# Shaping a minibinder for an Actinomadura head-tail adaptor protein

The starting design is a 68-residue minibinder that lays two helices against its target, a head-tail adaptor protein from Actinomadura, or possibly one domain of it. Every structure and binding outcome here comes from computation rather than experiment.

Target sequence: MGNPVGAVMGLLAATLGPDSLTVIQPGPTDAHGDPAGPDARALVAGCQVQPAGSTENNDSGDTVTTRMRVYAPAYAPVTATSRIEWNTLPWDVEGEPQVWPGPTGAPHHMEFVIVRTTG

Starting binder: SELLKLLIKAAEDSIYTISFFTQKYIEEVKSGKPIPKVLDSNLKTVLRDTKKLKIALKLIEETIKKMQ

A model of the two together, with the target as the first chain:
């Protein structure tokens, strides 16, 4: 028989999946648009990252935009201006993160898309 | 008790997650180009949370018995 409090904490901690992200909020800039302070960084565990497709832009050359869908705990500090580090690569948030309510109406999880362009 | 409240919350979260990701699985199957990795991830999440629900319910039952 295990520790009941520890068992409950384990159940809650493994909410959505095994992925971890670093959420980066851009630091301030000066009047010239240059950095004037550090970015804020937060680790968010318990996420699930899934493929969401890729597109190729042929208008001016071969570029590929890779999209991943992220399900994260509702408390994740992700906004439309956040940057994400995942899989040792930088990603941008596409659009506004969506918070999904649970059965009681309280926030349950967050869903958003991250994108990376190569080419 | 506070333990019982936490266990009920865990059970409710598992039920919600099972339902949500089952629906996401169905949507992906109905799409014109389902992504196998997405189907696999959604199903694995449903199965994982089914196990979480079973554990939560067992612990709830045990906790109620101890309160008697």
């Amino acid at each position: 028989m295990g520790n009941p409090v520890g068992a409950v904490m384990g159940l809650l901690a493994a909410t959505l999946g095994p992925d971890s992200l670093t959420v980066i909020q851009p630091g301030p800039t000066d009047a010239h648009g240059d950095p004037a302070g550090p970015d804020a960084r937060a680790l968010v565990a318990g996420c699930q990252v899934q493929p969401a497709g890729s597109t190729e832009n042929n208008d001016s050359g071969d570029t590929v935009t890779t999209r991943m869908r992220v399900y994260a705990p509702a408390y994740a500090p992700v906004t439309a201006t956040s940057r994400i580090e995942w899989n040792t690569l930088p990603w941008d948030v596409e659009g506004e993160p969506q918070v999904w309510p649970g059965p009681t109406g309280a926030p349950h999880h967050m869903e958003f898309v991250i994108v990376r362009t190569t080419g | 008790s506070e333990l019982l409240k936490l266990l009920i919350k865990a059970a409710e979260d598992s039920i919600y997650t099972i339902s949500f990701f089952t629906q996401k699985y169905i949507e992906e199957v109905k799409s014109g180009k389902p992504i196998p990795k997405v189907l696999d991830s959604n199903l694995k999440t449903v199965l994982r949370d089914t196990k979480k629900l079973k554990i939560a319910l067992k612990l709830i039952e045990e906790t109620i018995k101890k309160m008697q």

The binder's first helix runs from the target's Pro4, Val8 and Leu11, past His108, to Tyr71 and Glu111. Its second helix returns along the target's Pro51, Gln50 and Gln48 toward Ala14 and Leu11. Each design below makes one change to the binder and is compared with the parent sequence, meaning the best design so far.

## Along the two helices

Is phenylalanine in place of Lys52 something I'd regret ordering?

Probably, since predicted binding gets much worse. The lysine lies against the target's Leu11 and hydrogen-bonds to the backbone of Leu11 and Ala14. A phenyl ring cannot donate such bonds, which may be the problem, but the new complex is too uncertain for its contacts to be read.

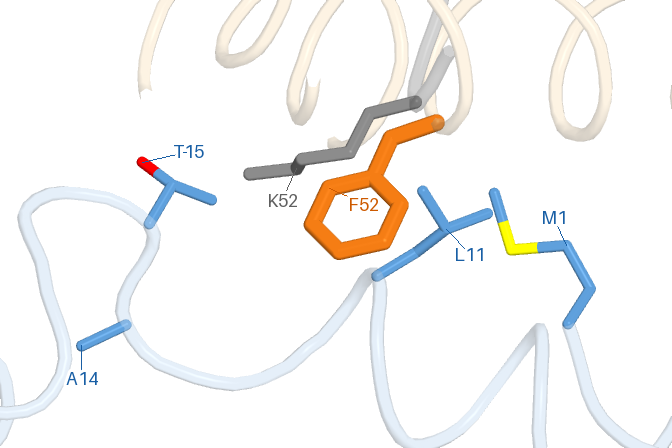
Phenylalanine in place of Lys52, near the target's Leu11, Ala14 and Thr15, with the old side chain gray, the new one orange and target residues blue. Here and below, any dashes link polar atoms that lie close in one sampled model; a bond that most other predictions lack is treated as absent in the text.

Is the design with asparagine in place of Asp49 a stronger binder?

Yes, it is predicted to be stronger, and it becomes the parent sequence. Either side chain only grazes the target's Thr15. Nearby, however, the binder's Phe21 and Thr45 gain contact with the target's Leu16, Thr45 also bonding to its backbone, while the binder's Ser41 slips off Gln50. Removing the negative charge may let this target loop settle closer.

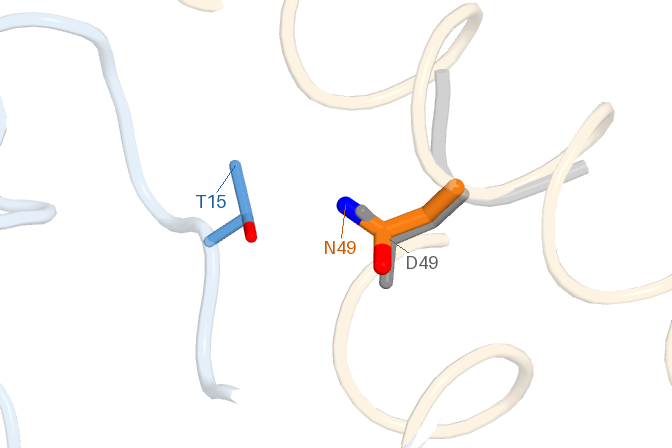
Asparagine in place of Asp49, beside the target's Thr15.

I'm worried alanine in place of Thr17 might wreck binding. Should I be?

Yes, binding is predicted to worsen. Threonine hydrogen-bonds to the target's His108, whereas alanine merely brushes Thr15, and the binder's Thr45 loses its packing against the target's Leu16. The change removes both a hydroxyl and some bulk, so this design alone cannot say which matters.

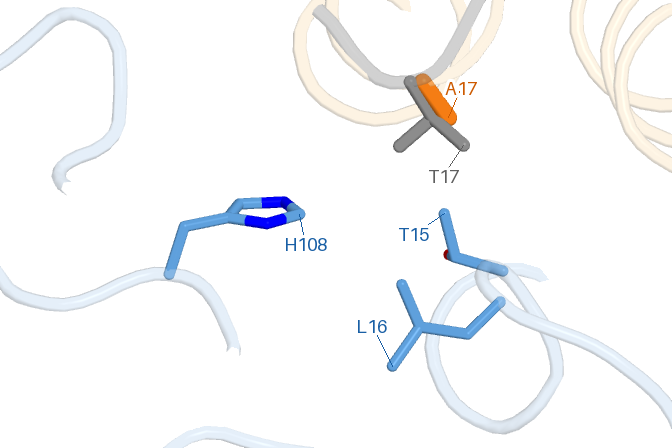
Alanine in place of Thr17, with the target's Thr15, Leu16 and His108.

Would I regret ordering tyrosine in place of Lys24?

Probably, as computed binding falls sharply. Lysine rests on the target's Tyr71 and forms a salt bridge with Glu111. No reliable binding arrangement emerges with tyrosine, so the explanation is tentative, but a neutral ring cannot replace that charge pairing.

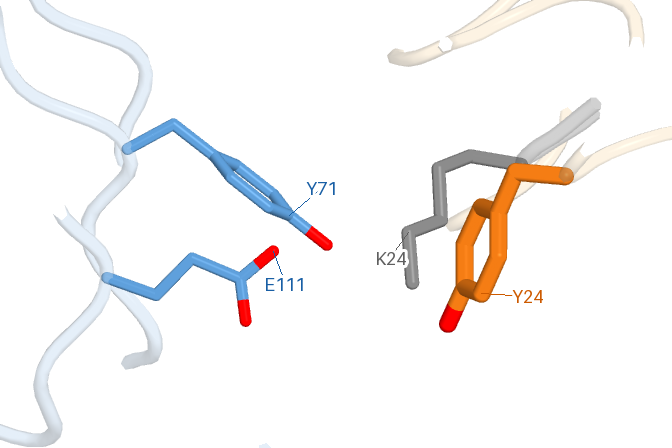
Tyrosine in place of Lys24, with the target's Tyr71 and Glu111.

Does asparagine in place of Asp13 make a stronger binder?

No, it is predicted to be weaker. Aspartate hydrogen-bonds to the target's His108, while asparagine only leans on it, and the binder's Tyr16 loses touch with the target's His109. The side chains are nearly the same size, which suggests that the carboxylate is the better partner for this histidine.

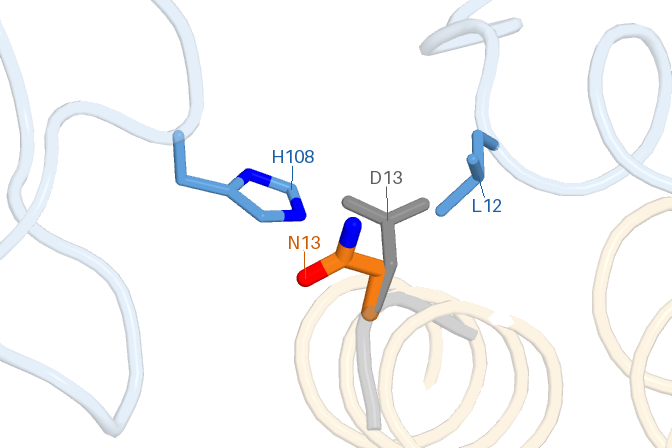
Asparagine in place of Asp13, with the target's Leu12 and His108.

Should I worry about methionine in place of Ile55?

No, it seems to leave predicted binding alone, and the parent sequence stays. Both side chains lie against the target's Leu11, so a flexible, unbranched chain apparently serves as well here. The binder's Leu6 loses contact with the target's Leu12 at no evident cost.

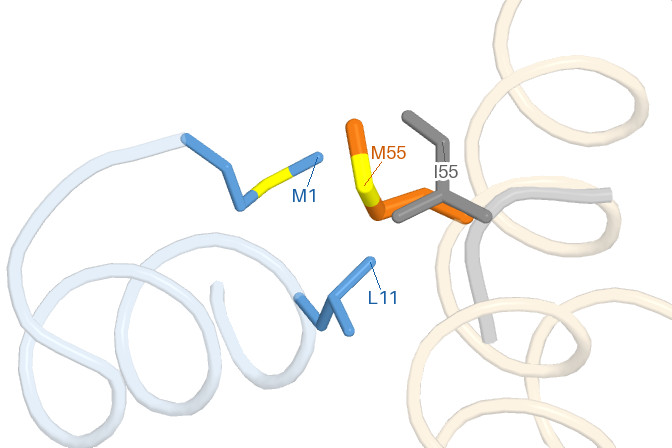
Methionine in place of Ile55, with the target's Met1 and Leu11.

Is serine in place of Val38 an order I'd regret?

Probably, because modelled binding gets much worse. Serine still reaches the target's Gln50, as valine does, but the binder's Ile35 and Lys37 both come away from the target's Pro51. The larger, nonpolar valine likely helps seat this end of the second helix.

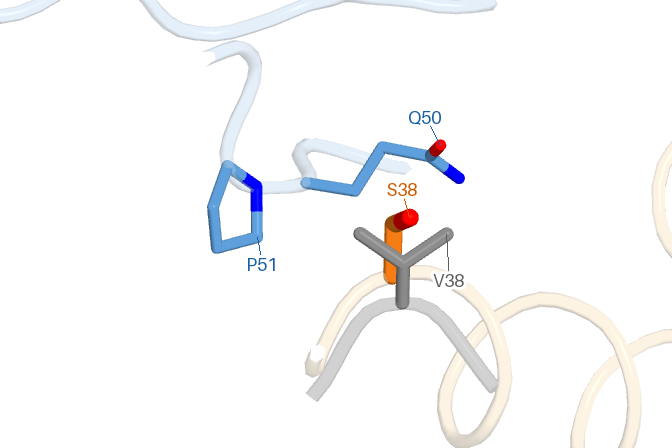
Serine in place of Val38, with the target's Gln50 and Pro51.

## Between the target's Thr15 and His108

Is the design with valine in place of Thr17 a stronger binder?

Yes, the prediction is stronger, and this becomes the parent sequence. Valine gives up threonine's hydrogen bond to the target's His108 and nestles against Ala14 and Leu16. The binder's Glu12 also meets the target's Pro103, and contacts shuffle at the start of the first helix. Since alanine loses the same bond and fares worse, branched bulk seems to matter more here than the hydroxyl.

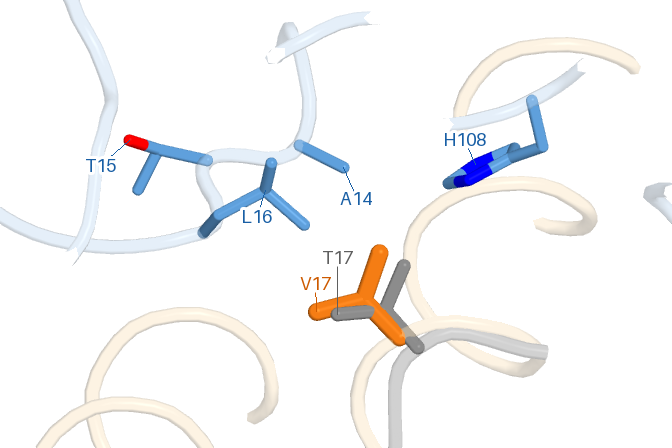
Valine in place of Thr17, with the target's Ala14, Thr15, Leu16 and His108.

Should I be worried about glutamate in place of Asp13?

No, it is expected to enhance binding, and it joins Asn49 and Val17 in the parent sequence. Aspartate touches the target's Ala14 and bonds to His108. Glutamate hydrogen-bonds to both Thr15 and His108 and lies against them and Leu12. Its extra methylene plausibly lets the same charge bridge these two parts of the target.

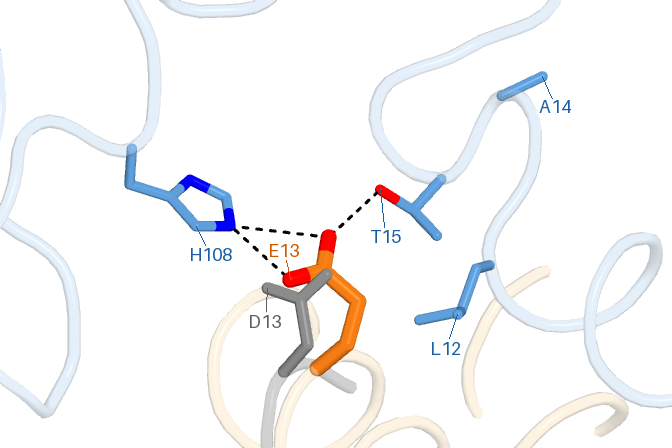
Glutamate in place of Asp13, with the target's Leu12, Ala14, Thr15 and His108.

## The rim and the aromatic contacts

Would I regret ordering isoleucine in place of Leu59?

Probably, as predicted binding gets worse. Leucine only skims the target's Leu11, and isoleucine makes no lasting contact. Other contacts come and go, with the binder's Ala10 leaving the target's Leu11, for example. So small a local difference does not clearly explain the result.

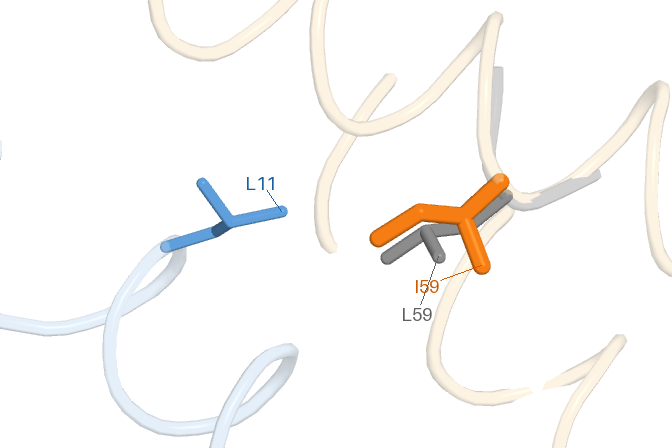
Isoleucine in place of Leu59, near the target's Leu11.

Does asparagine in place of Tyr16 give a stronger binder?

No, it is predicted to be far weaker. Tyrosine spreads across the target's Gly102, Pro103, His108 and His109 and hydrogen-bonds to the backbone of Pro101. Asparagine keeps only Pro103 and His108, and the binder's Glu13 loses its bond to His108 too. The long ring and its hydroxyl probably brace this whole patch.

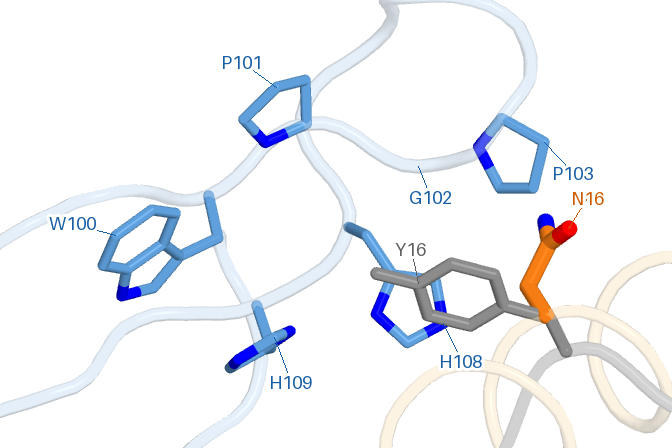
Asparagine in place of Tyr16, with the target's Trp100 to Pro103, His108 and His109.

I'm worried threonine in place of Val38 might hurt binding. Should I be?

Yes, binding is predicted to worsen. Threonine meets the target's Gln50 and Pro51 just as valine does, so the contacts do not account for the drop. Taken with serine's larger drop, it suggests that a hydroxyl is unwelcome here and that keeping valine's shape limits the harm.

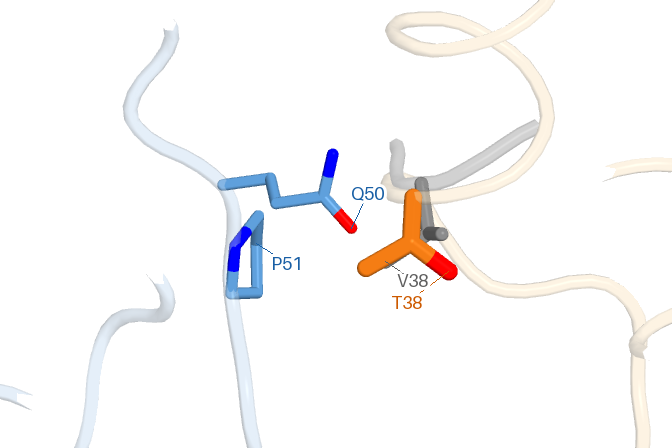
Threonine in place of Val38, with the target's Gln50 and Pro51.

Is leucine in place of Lys37 something I'd regret ordering?

Probably, for computed binding declines. Lysine lies along the target's Pro51, but leucine finds no stable partner, and the binder's Val38 lets go of the target's Gln50 and Pro51. Lysine's long carbon chain may provide reach that the shorter leucine lacks.

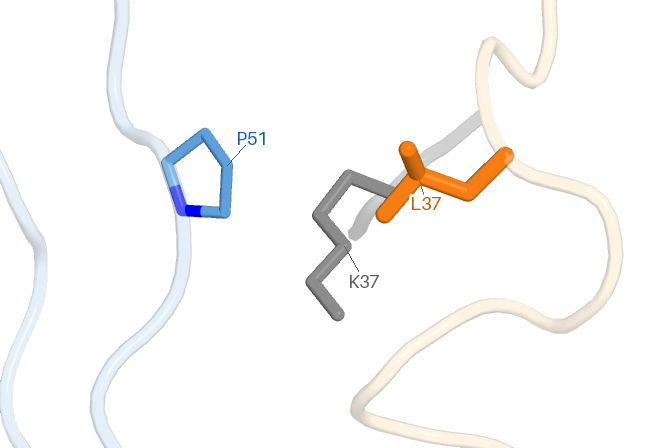
Leucine in place of Lys37, near the target's Pro51.

Is the design with leucine in place of Phe21 a stronger binder?

No, it is much weaker in the prediction. Phenylalanine spans the target's Leu16 and Tyr71, whereas leucine hardly reaches Leu16 and Gln48. The binder's Val17 picks up Leu16, but its Glu13 loses the bond to the target's Thr15. Being hydrophobic seems insufficient without the ring's breadth.

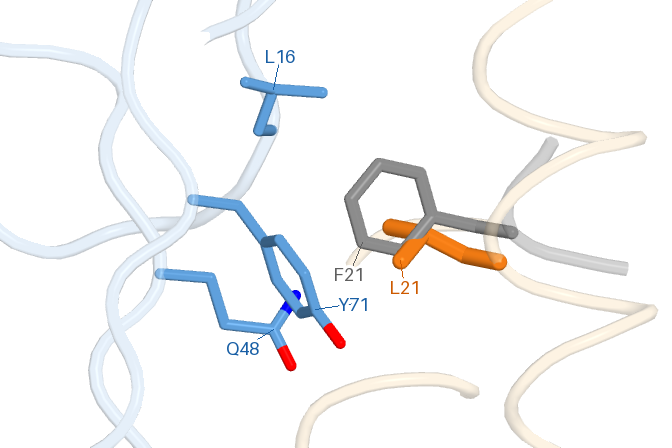
Leucine in place of Phe21, with the target's Leu16, Gln48 and Tyr71.

## Against the target's N-terminal helix

Should I worry about methionine in place of Ala10?

Yes, modelled binding worsens. Alanine sits against the target's Leu11 and Leu12, while methionine reaches Met9, Leu12 and Ala13. Meanwhile the binder's Leu3 leaves the target's Pro4, and its Leu6 and Leu7 leave Val8. The larger side chain may wedge binder and target helices apart.

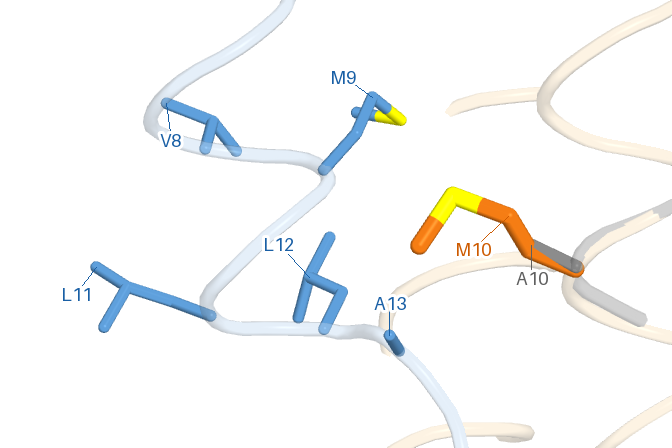
Methionine in place of Ala10, with the target's Val8, Met9, Leu11, Leu12 and Ala13.

Would I regret ordering glutamine in place of Ile55?

Not really, since predicted binding is about the same, and the parent sequence keeps isoleucine. Glutamine rests on the target's Leu11 as isoleucine and methionine do. This position appears to need only some carbon chain for that contact and to tolerate a polar tip.

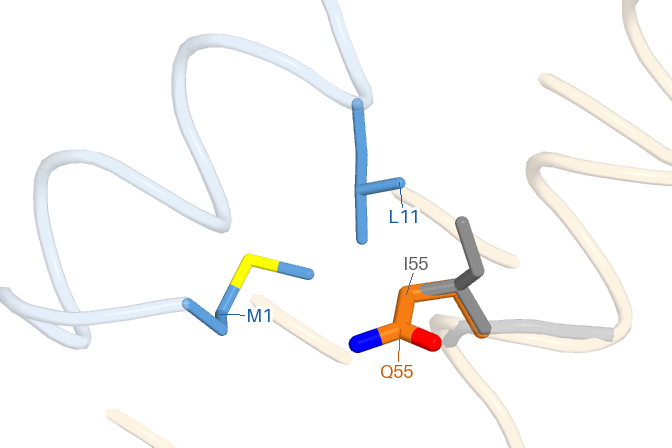
Glutamine in place of Ile55, with the target's Met1 and Leu11.

## Polar partners on the target

Does tyrosine in place of Glu13 make a stronger binder?

No, it is predicted to be far weaker. Tyrosine still touches the target's Thr15 and His108, but it trades glutamate's hydrogen bonds for a bond to the His108 backbone and loses Leu12. The salt bridge from the binder's Lys24 to the target's Glu111 also disappears, hinting that the bulky ring shifts the helix.

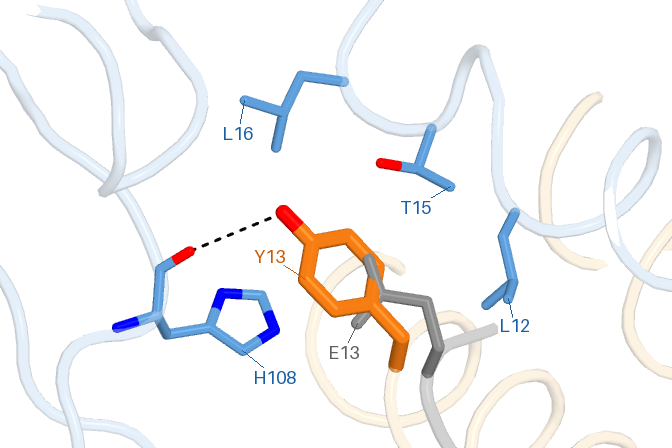
Tyrosine in place of Glu13, with the target's Leu12, Thr15, Leu16 and His108.

I'm worried isoleucine in place of Glu13 might wreck binding. Should I be?

Yes, a large loss of binding is predicted. Isoleucine cannot form glutamate's hydrogen bonds and only grazes the target's Leu12, Thr15 and His108. The binder's Val17 also loses Thr15. Every neutral side chain tried here fares worse than the acid it replaces, which points to a preference for a carboxylate.

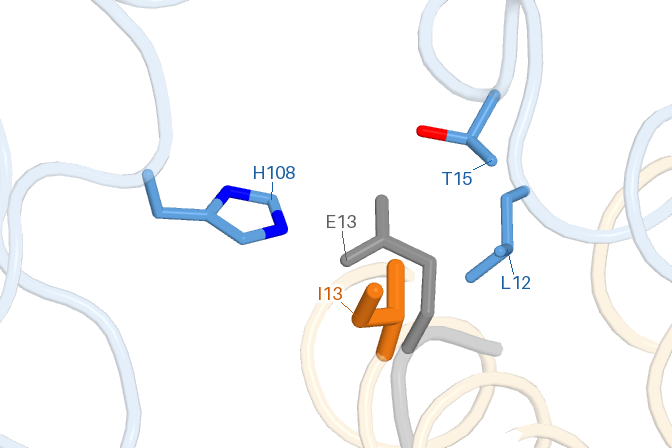
Isoleucine in place of Glu13, with the target's Leu12, Thr15 and His108.

Is alanine in place of Ser41 an order I'd regret?

Not really, as computed binding is essentially unchanged, and serine stays. Both residues lie at the fringe of the target's Gln48 and Gln50, so the hydroxyl seems to add little. Elsewhere, the binder's Tyr16 gains packing against the target's Pro101, while its Thr45 loses packing against Leu16.

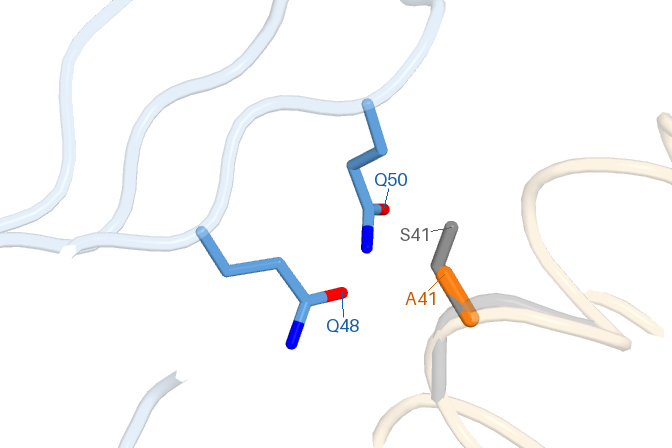
Alanine in place of Ser41, with the target's Gln48 and Gln50.

## The whole interface

The best design overall carries glutamate in place of Asp13, valine in place of Thr17 and asparagine in place of Asp49. It is predicted to bind far better than the starting design, with a confidently modelled interface.

Final binder: SELLKLLIKAAEESIYVISFFTQKYIEEVKSGKPIPKVLDSNLKTVLRNTKKLKIALKLIEETIKKMQ

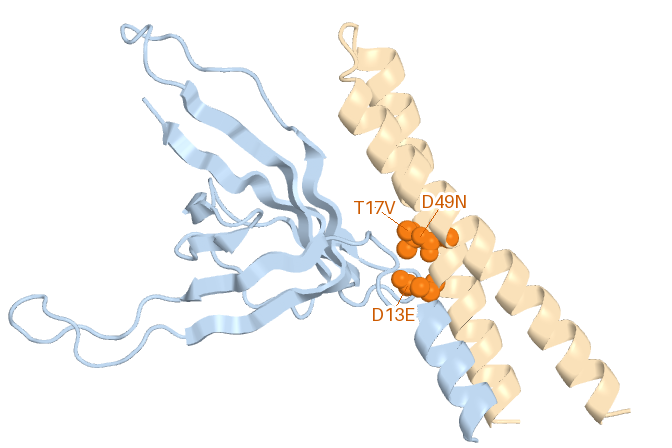
The final complex, with the target pale blue, the binder pale orange and the side chains that differ from the start as orange spheres.

On the binder's first helix, the predictions favor glutamate at 13 to bridge the target's Thr15 and His108, and a branched nonpolar residue at 17 beside the Ala14 to Leu16 loop. They favor tyrosine at 16 against the target's Pro101 to Pro103 loop, phenylalanine at 21 across Leu16 and Tyr71, and lysine at 24 opposite Glu111. The binder's Phe20 also contacts the aromatic patch, though it is untested.

On the second helix, they favor Lys37 and a nonpolar Val38 against the target's Pro51. Neutral Asn49 and the long donor Lys52 both hydrogen-bond to the target's backbone in the final model, along the stretch from Gly10 to Thr15. Binder positions 41 and 55 tolerate the changes tried.

The predictions argue against shrinking the rings at binder positions 16 and 21, replacing Lys24 or Lys52 with an aromatic residue, removing the acid at 13, adding bulk at 10, putting a hydroxyl at 38, or exchanging Leu59 for isoleucine.